Designing a helical minibinder against a DUF3168 domain-containing protein

The chemical problem at this site is that greasy and charged groups sit side by side. A short, partly helical stretch of the target exposes proline, valine and phenylalanine among serine, threonine and arginine, and the nearby strands add more charges. A binder has to cover the nonpolar surface while leaving the polar groups with suitable partners or access to water.

The target is a DUF3168 domain-containing protein from Alcaligenaceae, and the sequence used may be just one domain of it: MKTRVQLYVEGVRAALRAAPGFPAKVEDSPVRAHTFVQDRVITVQPGSETVTEGATPRVNRVREIHLLVHTAGDNGLDLSESIFGAAHPIVMSFSGPGLVQVQELRTDEPRYANGDLERQVITKRYLFYYQTADDSLSE

The starting binder has 71 residues: SQAEHQEEVNQERLQWIEEEYEEFVEDVQEILEEMKESGSEEDREEKMKLIQLLSENMMEYVMENLQEMMQ

The two are predicted to dock like this:
């Protein structure tokens, strides 16, 4: 049984892959995403979660979902903007079971790969507001 | 309860680490097998560099998740 967060992460990955001409490879693994074999990569990863006030038997949850864009070369930051430009409307229009709202949270400052100044990683964070039963992460 | 939620979050990160480590081991094993079959020293050197990079990335992933659990 998959949790709701797992469904959202997999769903966003699938939506990005399905977008015509999406300008990056969608990679499941954050470890593989940092290789220089793939020059334009986006990963979708769950972040932290906050449980908020809700009405029994439902629990309101807010999960950070992170999009990490990996690029290389002198134009890497410009490429990152293009990739986020394509991804953002897809994430903001995403829907799934129990999902109430998606909200943009922040874009982190660029990070540079250790030992390779030409590889950049930029993280954009979203808030996924969703509900579950109080005794389940799946329902 | 807040305590139960925090424990769930910590266990989730440990599970992410474990699953990613299992994938990492499989990736490295596959690369090592390809190196045994390669006739090119250049190809073997490239694959060794890839293993080194994957290892560094795996360590960073572990450390990032552990730091998030400790804050």
């Amino acid at each position: 049984m998959k949790t709701r967060v797992q469904l959202y992460v997999e769903g966003v990955r699938a939506a990005l892959r399905a977008a015509p001409g999406f300008p990056a490879k969608v990679e499941d693994s954050p470890v593989r995403a940092h290789t220089f074999v793939q020059d334009r990569v986006i990963t979708v990863q769950p972040g932290s979660e906050t449980v908020t006030e809700g009405a029994t038997p439902r629990v309101n949850r807010v999960r950070e979902i992170h999009l990490l864009v990996h690029t290389a070369g002198d134009n890497g930051l410009d490429l990152s903007e293009s990739i986020f430009g394509a991804a953002h409307p897809i994430v903001m229009s995403f829907s799934g079971p129990g999902l109430v709202q998606v909200q943009e949270l922040r874009t982190d400052e660029p990070r540079y790969a250790n030992g390779d100044l030409e590889r950049q990683v930029i993280t954009k964070r979203y808030l996924f507001y969703y509900q579950t039963a109080d005794d389940s992460l799946s329902e | 309860s807040q305590a139960e939620h925090q424990e769930e979050v910590n266990q989730e990160r440990l599970q992410w680490i474990e699953e990613e480590y299992e994938e990492f081991v499989e990736d490295v094993q596959e690369i090592l097998e390809e190196m045994k079959e390669s006739g090119s020293e250049e190809d073997r050197e490239e694959k060794m560099k890839l293993i080194q990079l994957l290892s560094e990335n795996m360590m960073e992933y572990v450390m990032e998740n552990l730091q998030e659990m400790m804050q």

Nothing here was tested at the bench, so all structures and effects on binding are model predictions.

At the start, the binder's first helix lays H5, E12 and W16 against the target's strands, with E12 paired to target R63. Further along, binder E20 hydrogen bonds to target S29, while binder E23 and D27 form salt bridges with target R32. The second helix sets L50, L53, L54, N57, M58 and Y61 against the target stretch from P30 to F36. Each design adds substitutions to the binder that is best so far, which I call the reference, and is compared with it.

E23Y, in the first helix, is predicted to stabilize the complex greatly. The glutamate's salt bridge with target R32 gives way to a tyrosine resting on target S29 and R32. The arginine keeps acidic partners, since binder E26 now joins D27. Binder D27 and L50 also reach target F36, while binder L54 leaves target V31 and R32, and binder N57 loses its hydrogen bond to the V31 backbone. The benefit may come from thinning a crowded cluster of acids and letting the interface resettle, more than from the ring itself. This design becomes the reference.

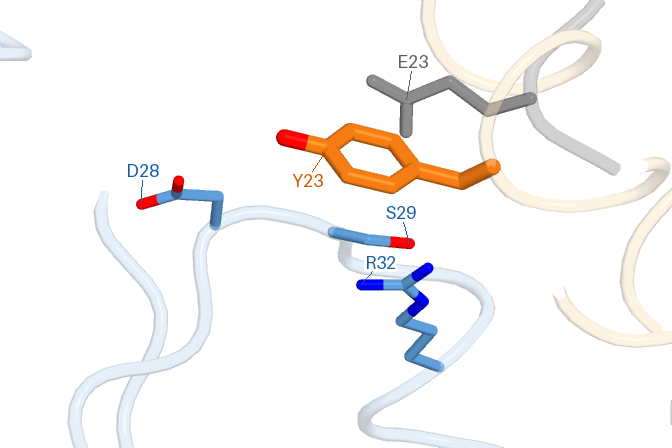
E23Y near target D28, S29 and R32, with the old side chain in gray, the new one in orange and the target's residues in blue. Only one of the repeated predictions is pictured each time, with dashes for its possible hydrogen bonds; the text counts only contacts that most of the models share.

Q52M, in the second helix, is predicted to be neutral. Neither glutamine nor methionine keeps up a contact with the target, so the extra hydrophobicity has nothing there to cover. The reference is unchanged.

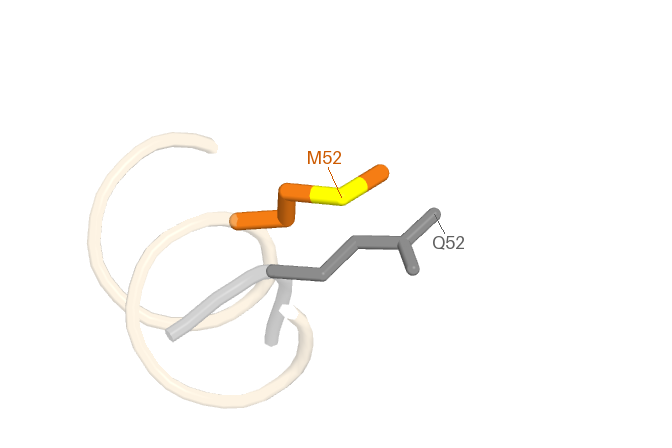
Q52M, with no target residue close enough to draw.

With Q15E and N57T together, predicted affinity falls. Binder E15 gains a hydrogen bond to target Q6, which the glutamine only grazed. Binder N57 hydrogen bonds to target T35 in the reference, whereas the shorter, branched threonine lies against target V31 and H34 without that bond. Losing it is a plausible cost, but the two substitutions cannot be judged separately, and neither is kept.

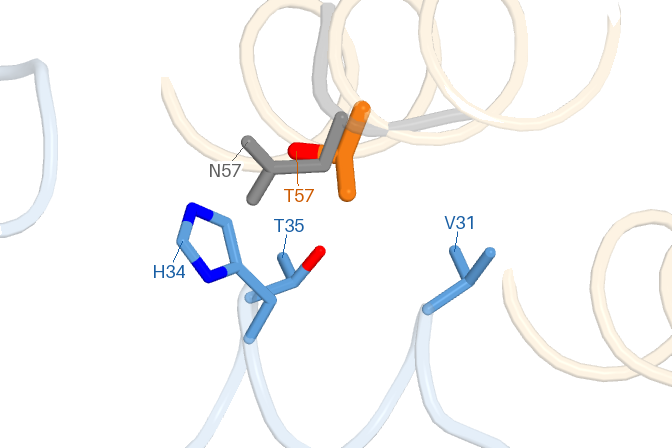
N57T with target V31, H34 and T35.

L54M underperforms badly in silico. Methionine touches the same target residues as leucine, T35 and F36, while binder N57 gains target H34 and binder M58 loses target V31. These shifts hardly explain so large a drop. Perhaps compact, branched leucine fills this spot better than a longer, more flexible chain. Leucine stays.

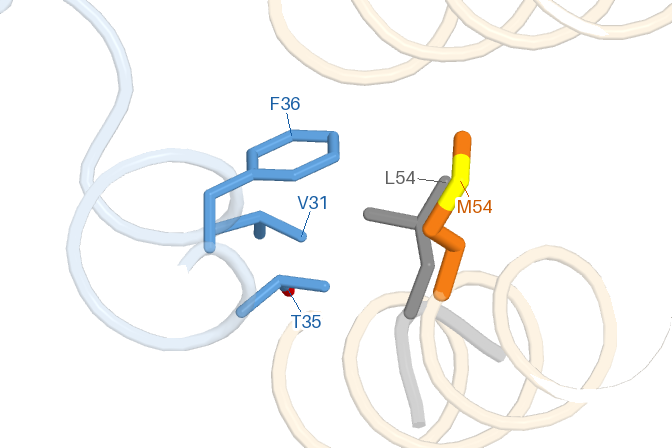
L54M with target V31, T35 and F36.

E18K scores about level with the reference and is not adopted. It reverses a charge on the first helix, but neither side chain has a lasting target contact, which probably explains the indifference.

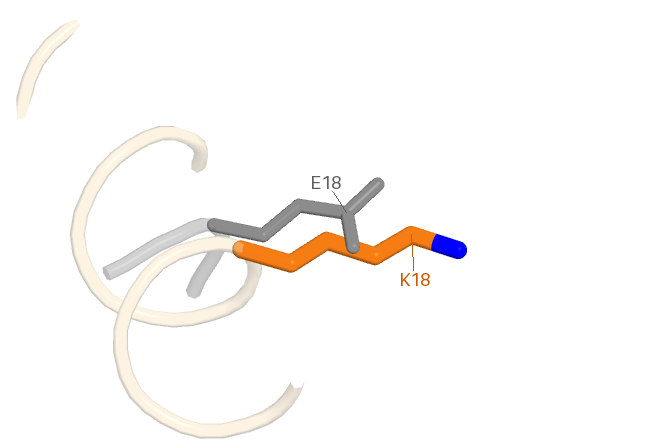
E18K, which has no target residue near enough to show.

N57Q is predicted to be deleterious. Glutamine keeps the amide and adds a methylene, and it rests on target H34 and T35 without asparagine's hydrogen bond to T35. Hydrogen bonds are particular about distance and angle, so the likely lesson is that asparagine has the right reach. The threonine design lacked the same bond. N57 is retained.

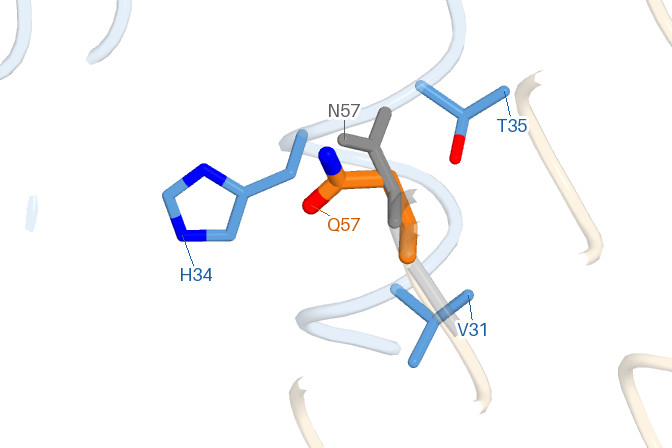
N57Q beside target V31, H34 and T35.

The pair E20D and D27E is predicted to destabilize the complex severely. In the reference, binder E20 hydrogen bonds to target S29 and lies across S29, P30 and V31, while binder D27 pairs with target R32 and touches F36. The variant cannot be placed on the target with confidence, so there are no new contacts to interpret. Both charges are preserved, which suggests that length matters at one or both positions. The pair is discarded.

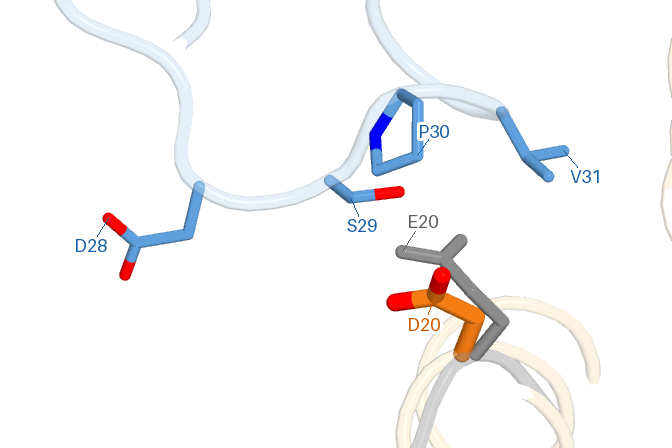
E20D near target D28, S29, P30 and V31, with the variant laid onto the earlier design's pose.

For E20S alone, predicted affinity falls steeply. Serine loses the hydrogen bond to target S29 and only brushes P30 and V31. Glutamate seems to do two jobs here, covering nonpolar surface with its methylenes and accepting a hydrogen bond at its tip, and serine looks too short for either. The reference keeps E20.

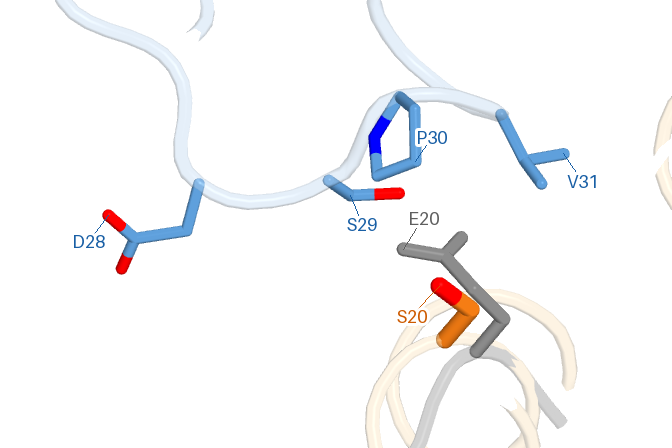
E20S alongside target D28, S29, P30 and V31.

Combining L50K with Y61F scores below the reference. Binder position 50 still contacts target F36, and position 61 still covers target P30 and V31, so the contacts do not identify the cause. A charged lysine may be a poorer neighbor for phenylalanine, or the tyrosine hydroxyl may be missed. Neither substitution goes forward.

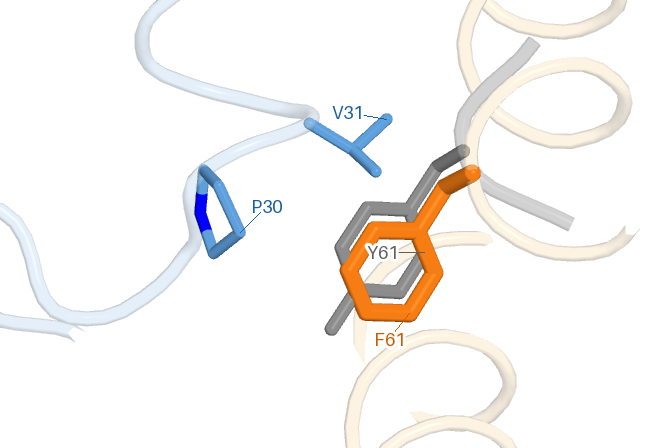
Y61F against target P30 and V31.

N57Q paired with Y61L is predicted to be strongly deleterious. The reference's hydrogen bond to target T35 and its aromatic cover over target P30 and V31 are both at stake, and no reliable bound arrangement emerges. N57Q alone did less harm, so Y61L probably adds to the damage, at least in this combination. A flat ring stacks well on proline, which leucine cannot readily imitate. The reference stands.

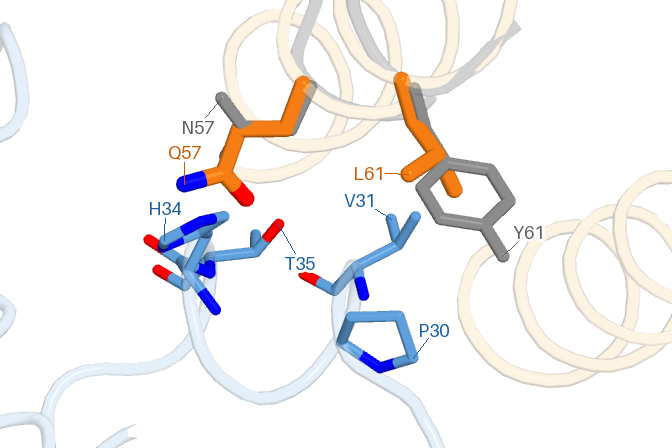
N57Q and Y61L near target P30, V31, H34 and T35, with the variant superposed on the earlier design's pose.

The design carrying V9E and M58F outperforms the reference in silico. Binder E9 just grazes target E49, where valine had no regular contact. Binder F58 touches target V31 only lightly, less than methionine did, and binder N57 gains contact with target H34. These contacts do not account for the gain. Glutamate favors helices more than valine does, and phenylalanine might improve packing within the binder, but both ideas are conjecture and neither substitution is isolated. Both are carried into the new reference.

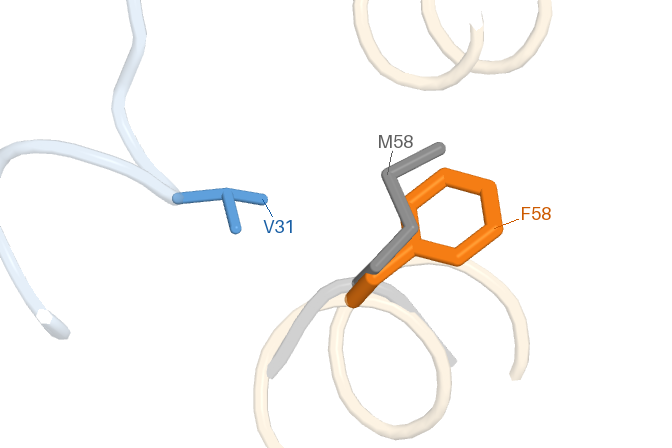
M58F next to target V31.

F24Y with I31L leaves predicted affinity essentially unchanged. Both are conservative substitutions in the first helix, and neither position engages the target consistently, before or after. Binder N57 loses its contact with target H34 at no evident cost. The pair is not adopted.

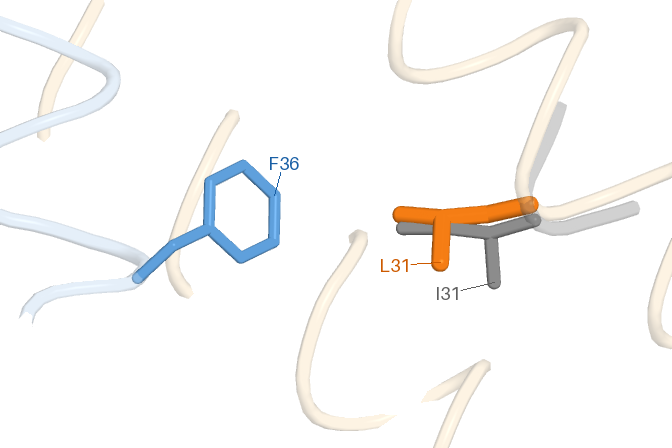
I31L with target F36.

E20L scores far below the reference. Leucine still lies on target S29 and P30, but it cannot hydrogen bond to S29 and no longer reaches V31. Elsewhere, binder W16 picks up target Q6 and V9, and binder E19 comes close to target E10, a potentially repulsive pairing. Taken with the serine result, this suggests that position 20 needs both reach and a polar tip. Glutamate remains.

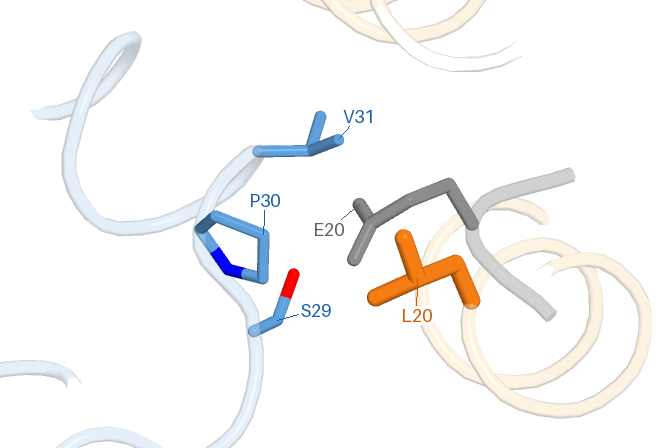
E20L with target S29, P30 and V31.

Q52M, now on the reference containing E9 and F58, is again predicted to be neutral. The position still has no stable contact with the target, and glutamine is kept.

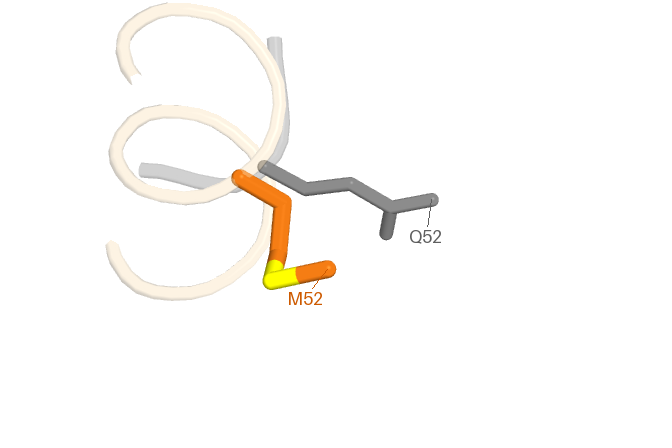
Q52M, with no target residue within drawing range.

E60I, in the second helix, makes no appreciable difference in silico. Neither side chain holds a contact with the target. A salt bridge appears between binder E8 and target R61, and binder N57 loses target H34, but these changes either offset each other or matter little. The reference does not change.

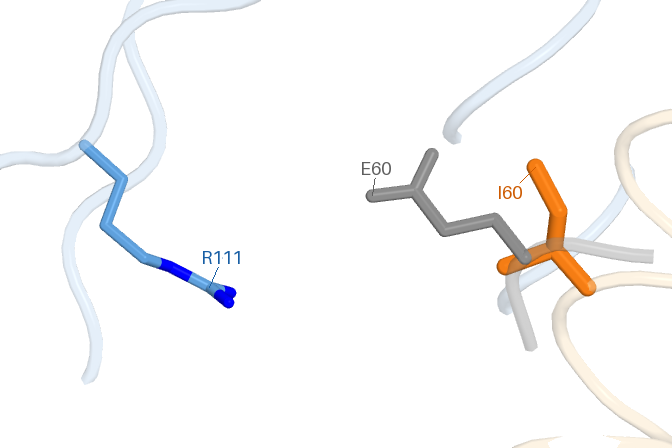
E60I with target R111.

Y23N scores about the same as the reference. Asparagine keeps the contact with target R32 and gives up the one with S29. Since a small amide does about as well as the aromatic ring, the earlier gain at this position plausibly owes more to removing glutamate than to adding tyrosine. Y23 is nevertheless retained.

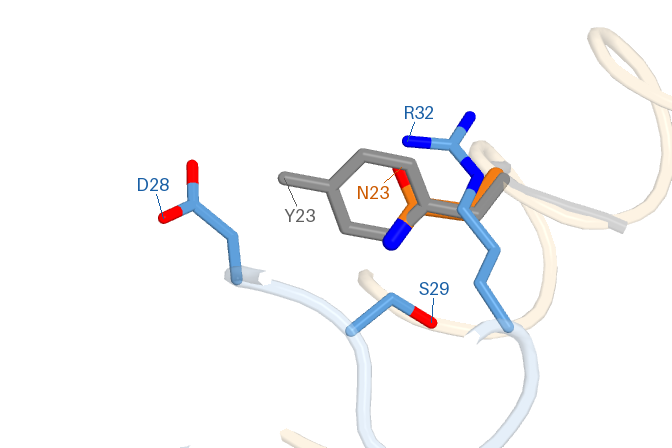
Y23N near target D28, S29 and R32.

The best design overall carries V9E, E23Y and M58F. It scores far above the start, and its interface is modelled with confidence: SQAEHQEEENQERLQWIEEEYEYFVEDVQEILEEMKESGSEEDREEKMKLIQLLSENFMEYVMENLQEMMQ

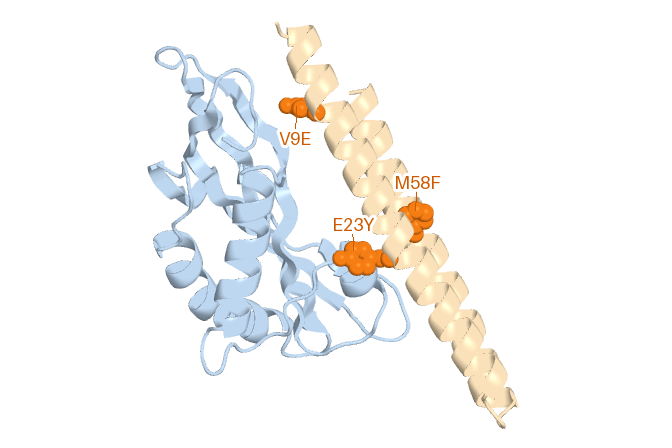
The whole final complex, with the target in pale blue, the binder in pale orange and the side chains that differ from the start as orange spheres.

The predictions favor a binder that closely fits the target stretch from S29 to F36. On the first helix, that means glutamate at 20 to reach target S29 and cover P30 and V31, and an uncharged residue at 23, tyrosine or asparagine, with E26 and D27 pairing with target R32. On the second helix, they favor leucine at 54 against target T35 and F36, and asparagine at 57 to hydrogen bond to T35. Leucine at 50 and tyrosine at 61, over target F36 and P30 respectively, look worth keeping, though they were changed only in pairs, and E9 and F58 are likewise supported only together. Binder H5, E12 and W16 hold the target's strands and L53 rests on target T35, but none of these was varied.

The predictions argue against shortening E20 or making it nonpolar, and against assuming that a near relative, such as methionine at 54 or glutamine at 57, will fit an established contact. The substitutions at 18, 24, 31, 52 and 60, which lack steady target contacts, are predicted to change little.